# A minibinder for a winged helix-turn-helix regulator

## The target and its site

Our target is a winged helix-turn-helix transcriptional regulator from the Terrabacteria group, possibly just one domain of the full protein.

Here is its sequence: MDLKLKEIKDAFLLQLYEISKLKMVGYIASFIQGEDAFLLRLYLNNEMNPKQLAEELNITKGRVTALINSLKRKNYINISPNNLDKRSIIISLNDNGKNYLEEKLDVSNKYFDNVFTVLGEEDATNLLNTIKRVLIKIKEASL

And here is the 63-residue minibinder we start from: MTKKQKKAKAFLEFAEFLDALLKLVRYLIESKDEDDDKIARMTKEVLKRLEEFIDAVEDYMNA

This is the structural model for those sequences.
């Protein structure tokens, strides 16, 4: 790799690192772990038991119990007996939980819209065209 | 899944991809003694998440 291209690559990595510190990236990250991630998995799967939630979120059963207790207090979930196993429970979203989650997803979309508004037409178009060229080059290189 | 749920799934997979990518970038910037095996594992995770994101987007678009 030539020296100029190496310098550009290093600068690009530093910009991605600075992007990782942005507040909106932290907001998006809330859907990967914690209460919002828990609700999102129920939204996608309708009903889940604690074992499934522990596996899906890659967390301990103790952590799942803590999240269940918190989300029950917030009135975002329903808990019912498992008809096939009376010692286990089934967890689902109630209407409050569904509405809360759908609003958070809408806020995330608005963050995305705001980024493009700040960029403006010229910068947004240049970004799009650059991404298209990157995809073409990656496909041609069989990467 | 409903069309709304498929859109939410695509958003989740984007968030997972972004998280994996930025973790790798942070490791590369902050690590003084880079571990080649760790880089390979993190890169593999990034590529796995990218594939899952593409699949979720295609599923949403075909709904």
């Amino acid at each position: 790799m030539d020296l100029k291209l190496k310098e550009i690559k290093d600068a690009f990595l530093l910009q991605l690192y600075e992007i990782s510190k942005l507040k909106m990236v932290g907001y998006i990250a809330s859907f990967i772990q914690g209460e919002d991630a828990f609700l999102l998995r129920l939204y996608l799967n309708n009903e889940m038991n604690p074992k499934q939630l522990a596996e899906e979120l890659n967390i301990t059963k103790g952590r799942v119990t803590a999240l269940i207790n918190s989300l029950k207090r917030k009135n975002y979930i329903n808990i019912s007996p498992n008809n096939l196993d009376k010692r286990s429970i089934i967890i689902s979203l109630n209407d409050n939980g569904k509405n809360y989650l759908e609003e958070k997803l809408d806020v995330s979309n608005k963050y995305f819209d705001n980024v493009f508004t700040v960029l403006g037409e010229e910068d947004a178009t240049n970004l799009l065209n650059t991404i298209k060229r990157v995809l073409i080059k990656i496909k041609e290189a069989s990467l | 899944m409903t069309k709304k749920q498929k859109k939410a799934k695509a958003f989740l997979e984007f968030a997972e991809f972004l998280d994996a990518l930025l973790k790798l970038v942070r490791y590369l910037i902050e690590s003084k003694d880079e571990d080649d095996d760790k880089i390979a594992r993190m890169t593999k995770e990034v590529l796995k998440r990218l594939e899952e994101f593409i699949d979720a987007v295609e599923d949403y678009m075909n709904a």

The site is mostly helical and largely hydrophobic. The binder's first helix lies along it, running from the target's Y43 and L44, past I28, F31 and I32, to L13 and Y17.

Every structure and outcome I describe comes from computational prediction, and none has been checked by experiment. Each mutant is compared with the best design so far, which I call the parent, and its mutations are kept only if it does better.

## Along the first helix

We begin with K9→W. When it is introduced into the parent, predicted binding is essentially unchanged. The binder's lysine rests against the target's L44, and so does the tryptophan, whose large ring finds no new partner.

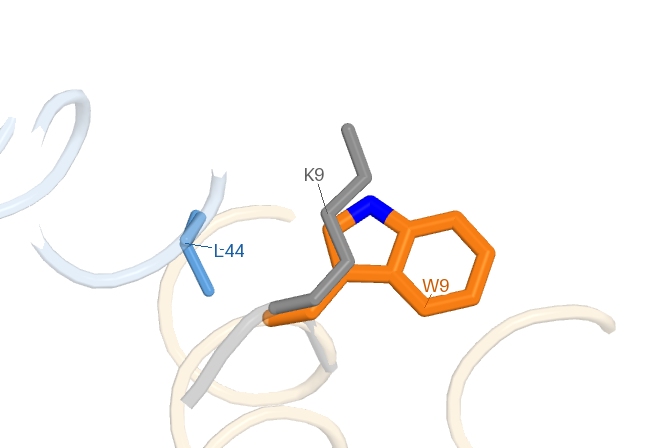
K9→W beside the target's L44, with the old side chain gray, the new one orange and target residues blue. Only one of the repeated predictions is pictured each time, with dashes for its possible hydrogen bonds; the text counts only contacts that most of the models share.

Next come K4→Y and A15→M together, and the modelled interaction loses strength against the parent. The tyrosine reaches the target's Y43 and E102, which lysine only grazed, and hydrogen-bonds to D106. The methionine extends alanine's contact with I32 to I28 and F31. But the binder's Q5 loses its hydrogen bond to the target's N46, and its I29 leaves L13. Added bulk may be unseating the helix, though we can't say which mutation is responsible.

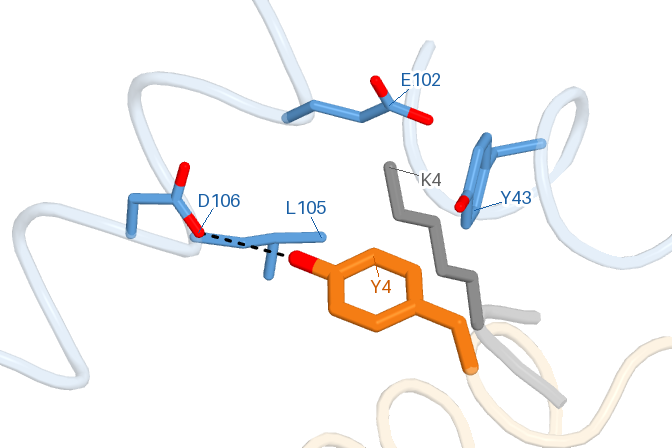
K4→Y with the target's Y43, E102, L105 and D106.

According to the prediction, L22→M makes the binder no better or worse at holding the target. Methionine, similar in size and also nonpolar, simply takes over leucine's contact with the target's S20.

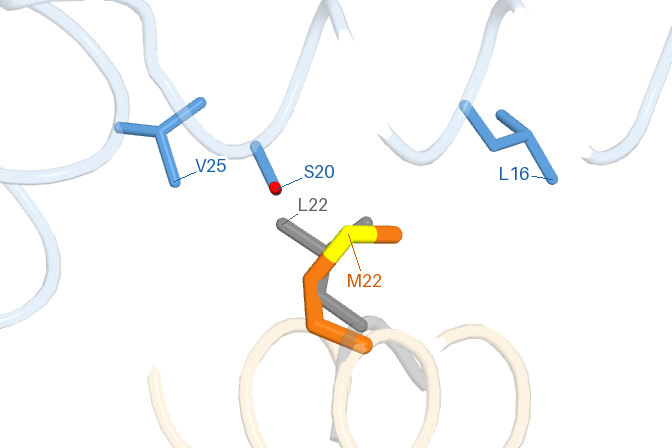
L22→M with the target's L16, S20 and V25.

Combining L12→F and E30→Y renders the binder less sticky in the model. Both keep their partners: position 12 lies against the target's L40 and R41, and position 30 still touches and hydrogen-bonds to Y17. Elsewhere, despite some new contacts, the binder's F11 loses the target's I28 and F31, and its I29 loses L13. That disturbed packing could explain the drop.

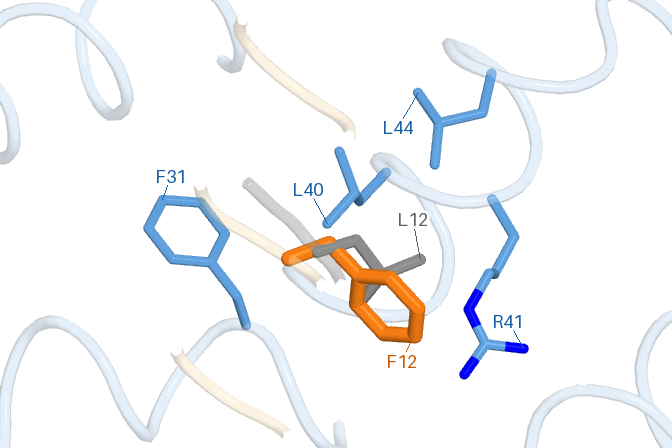
L12→F with the target's F31, L40, R41 and L44.

With K4→R and E16→Q installed, we expect an equivalent binder. Arginine reaches further than lysine, meeting the target's E102 and forming a salt bridge with D106. Glutamine, being neutral, gives up the glutamate's salt bridge to R41 and most of its contact with I32. The gain and loss may cancel.

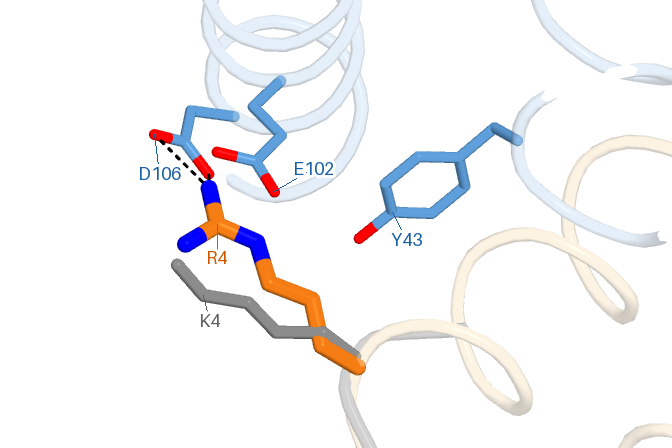
K4→R with the target's Y43, E102 and D106, the old binder overlaid on the new pose.

When E16→R and L18→F go into the parent, predicted binding again stays about level. Reversing the charge puts the binder's arginine near the target's R41, which should repel it, but it finds a salt bridge with E56. The phenylalanine reaches the target's I19 and V25, where leucine only brushed I28, while the binder's I29 slips off L14. The original bridge to R41 seems replaceable.

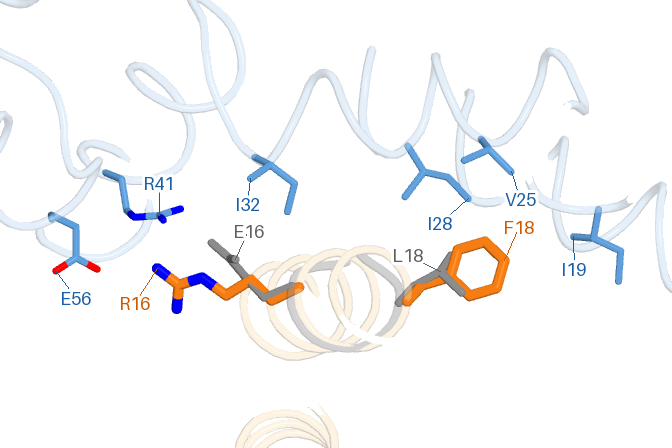
E16→R and L18→F with the target's I19, V25, I28, I32, R41 and E56.

## Around the target's S20 and Y17, and the second helix

Now take L22→F. The computed interaction gains strength over the parent. Where leucine touched only the target's S20, the ring also covers I19 and V25, and the binder's L28 now meets L13. Since methionine changed nothing here, the likely advantage is a broad ring that spans the neighbouring hydrophobic side chains. This mutant becomes the parent.

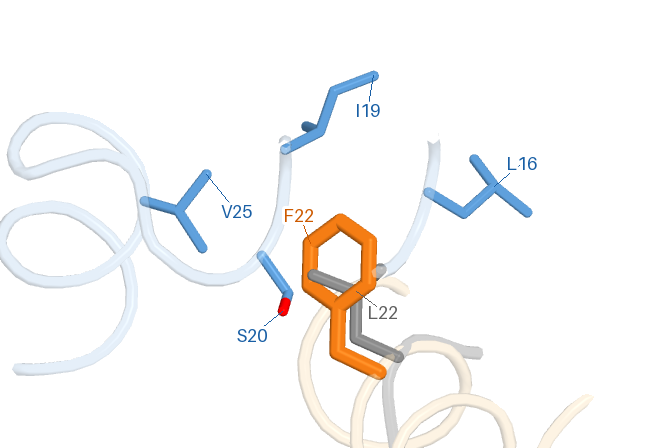
L22→F with the target's L16, I19, S20 and V25.

The prediction has L28→E with E30→F making the binder better at holding the target. The new glutamate keeps leucine's contact with the target's L13 and adds a salt bridge to the target's K9. The phenylalanine stays against Y17, though without the old hydrogen bond, and the binder's L47, on the second helix, picks up L143. Charge pairing and aromatic packing are both plausible contributors, and we can't separate them. Both mutations are carried forward.

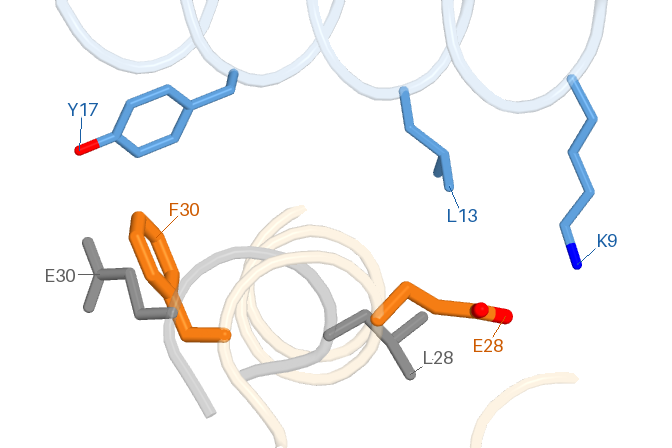
L28→E and E30→F with the target's K9, L13 and Y17.

In the model, I29→L renders the binder no more or less sticky. Either isomer sits against the target's L13, L14 and Y17. The binder's V25 gains contact with L13, to no clear benefit.

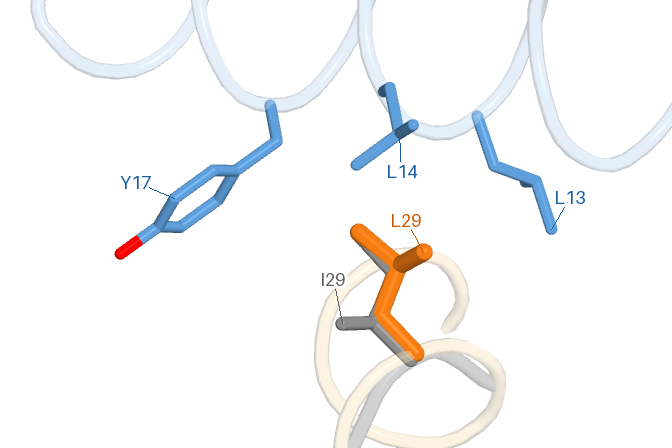
I29→L with the target's L13, L14 and Y17.

With I29→L and L47→A both installed, the binder is again predicted to be equivalent. Position 29 keeps its partners, while the short alanine gives up leucine's contacts with the target's I138 and L143. That patch apparently contributes little.

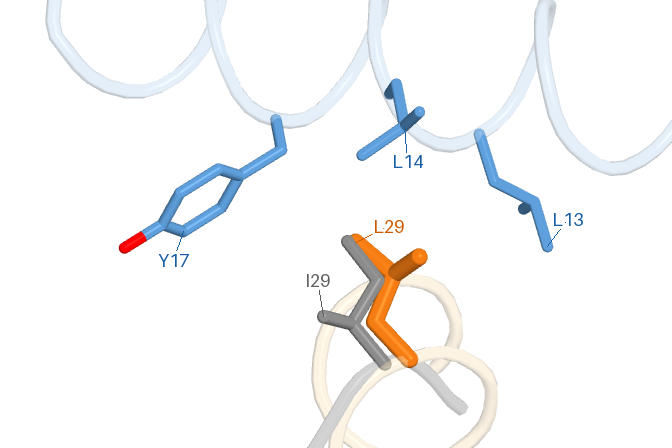
I29→L, from the mutant that also carries L47→A, with the target's L13, L14 and Y17.

When M61→Q is introduced, computed binding is essentially unchanged. Neither side chain makes lasting contact with the target from this end of the second helix, which probably explains the indifference.

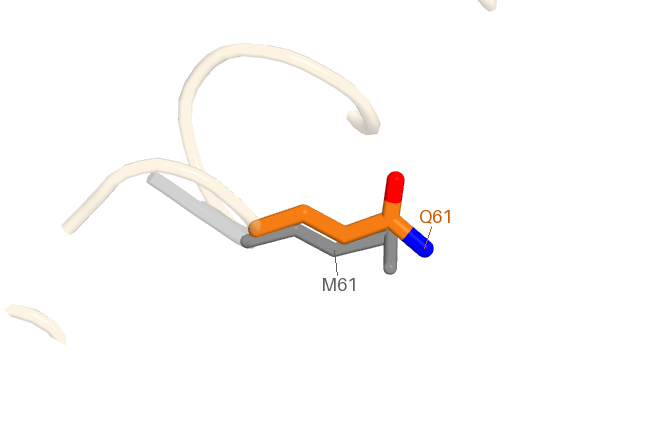
M61→Q, with no target residue close enough to be drawn.

## From the target's I28 and F31 to Y43

Back on the first helix, we have A15→G with L18→R, and the predicted interaction loses a great deal of strength. Glycine lacks the methyl group that met the target's I32, and it tends to destabilize helices. Arginine trades leucine's contact with I28 for the target's V25 and A29, bringing a charge onto a nonpolar surface. The binder's F11 also loses F31, and new contacts elsewhere evidently don't compensate. Either mutation could be costly.

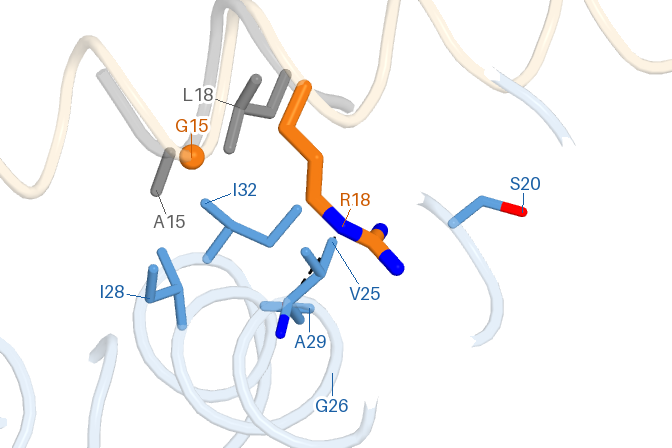
A15→G and L18→R with the target's S20, V25, G26, I28, A29 and I32.

According to the prediction, F11→R makes the binder worse at holding the target. The phenylalanine nestles among the target's I28, F31, L105 and S108. Arginine abandons them to hydrogen-bond with N109 and lean on F112, apparently a poor exchange for burying a ring.

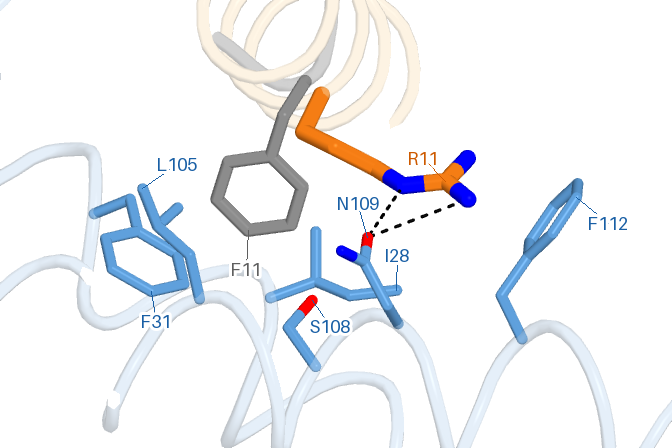
F11→R with the target's I28, F31, L105, S108, N109 and F112.

Together, A15→V and I29→L render the binder stickier in the model. Valine keeps alanine's contact with the target's I32 and adds I28, while position 29 holds the same partners. Around them, the binder's V25 gains L13, its E28 loses L13, and its L18 loses I28. Because I29→L alone was neutral in this same parent, valine probably supplies the gain, perhaps by filling a small hydrophobic gap. The new parent carries both.

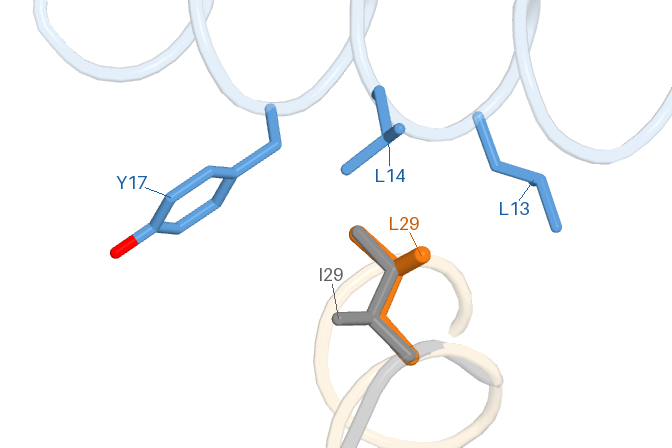
I29→L, from the mutant that also carries A15→V, with the target's L13, L14 and Y17.

With K4→M and K9→I installed, we expect an inferior binder. Methionine only skims the target's Y43, and isoleucine meets L44 just as lysine did, so the extra hydrophobicity finds little to bury. The binder's E28 regains L13, but its Q5 loses the hydrogen bond to N46, which may account for the decline.

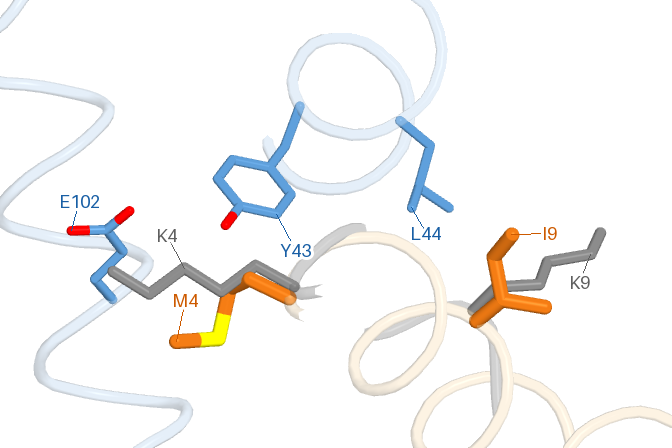
K4→M and K9→I with the target's Y43, L44 and E102.

When F11→R is introduced into the current parent, predicted binding is greatly weakened. By now the ring touches the target's F112 as well as I28, F31, L105 and S108. Arginine is left with S108 and N109, hydrogen-bonding to both, and even a new salt bridge from the binder's E51 to the target's K139 doesn't rescue it. The loss may be larger this time because there is more packing to give up.

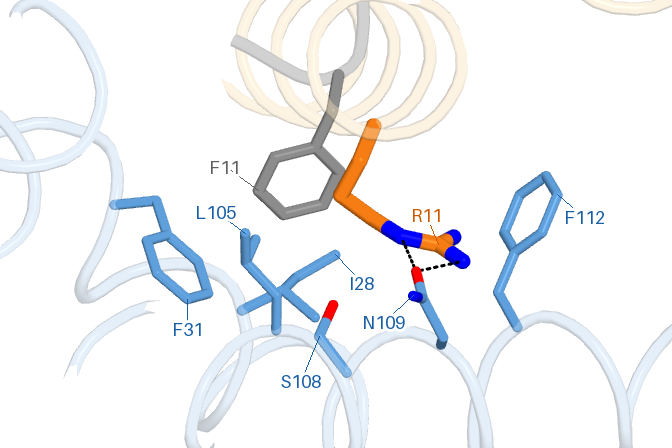
F11→R in the parent containing V15, with the target's I28, F31, L105, S108, N109 and F112.

For V15→S with E28→S, the modelled interaction loses strength against the parent. Serine 15 still touches the target's I28 and I32 and hydrogen-bonds to the backbone of I28, but it offers less nonpolar surface, and the binder's F11 shifts from I28 and F31 toward N109. The binder's E28 was by now only grazing the target's K9 and L13, and serine there just grazes L13. I suspect position 15, although the pair doesn't prove it.

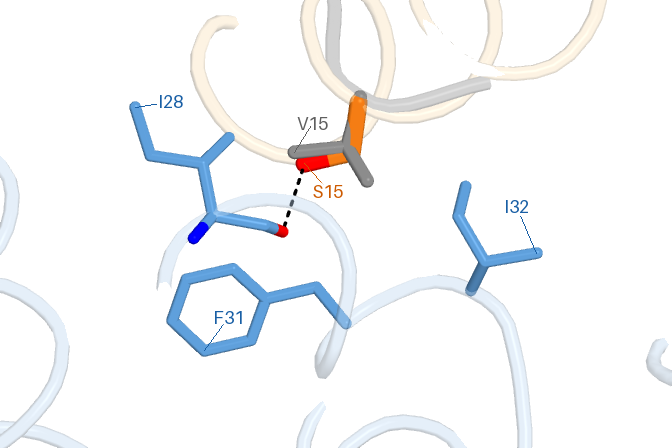
V15→S with the target's I28, F31 and I32.

The prediction says Q5→F makes the binder worse at holding the target. Glutamine lies against the target's Y43 and hydrogen-bonds to its backbone and to N46. Phenylalanine keeps the packing but can make neither bond. The binder's V15 also loses I28, though other contacts appear. This spot seems to need a polar group.

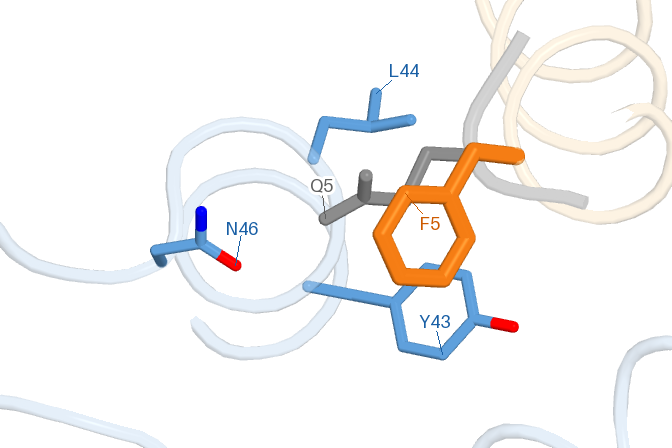
Q5→F with the target's Y43, L44 and N46.

## The interface as a whole

The best design carries A15→V, L22→F, L28→E, I29→L and E30→F. It is predicted to bind far better than the starting design, with a confidently modelled interface.

Here is its sequence: MTKKQKKAKAFLEFVEFLDALFKLVRYELFSKDEDDDKIARMTKEVLKRLEEFIDAVEDYMNA

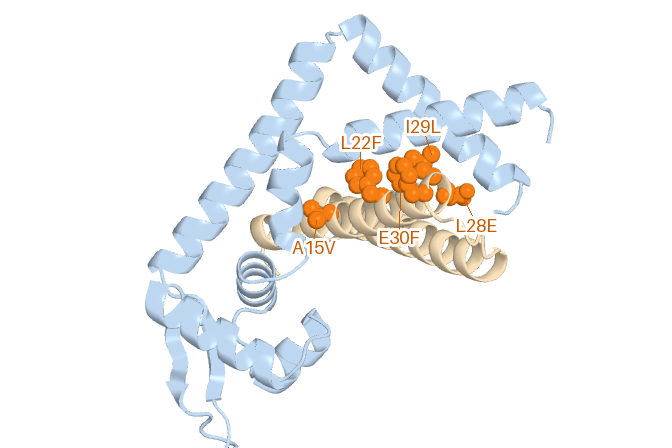
The final complex, with the target pale blue, the binder pale orange and side chains that differ from the start as orange spheres.

So what does this target want? The predictions favor one long helix with a hydrophobic face. At its centre, the binder's F11 sits among the target's I28, F31, L105, S108 and F112. A turn later, position 15 seems to suit a compact nonpolar side chain such as valine, since mutants containing glycine, serine or methionine there all fared worse, though each had a second mutation. Position 22 favors an aromatic ring across the target's I19, S20 and V25.

At one end, the binder's V25, either leucine or isoleucine at 29, and F30 cover the surface around the target's L13 and Y17. The pairing of E28 with F30 is favored, although the glutamate's salt bridge doesn't persist. At the other end, the binder's Q5 supplies hydrogen bonds to Y43 and N46. Positions 16, 47 and 61 look more tolerant.

The predictions argue against a charge at position 11, against changes that pull its ring off the target's F31, and against losing the hydrogen bonds of Q5. Extra hydrophobic bulk at positions 4 and 9 shows no benefit. It appears to pay where a side chain can reach nonpolar target surface without disturbing the contacts already in place.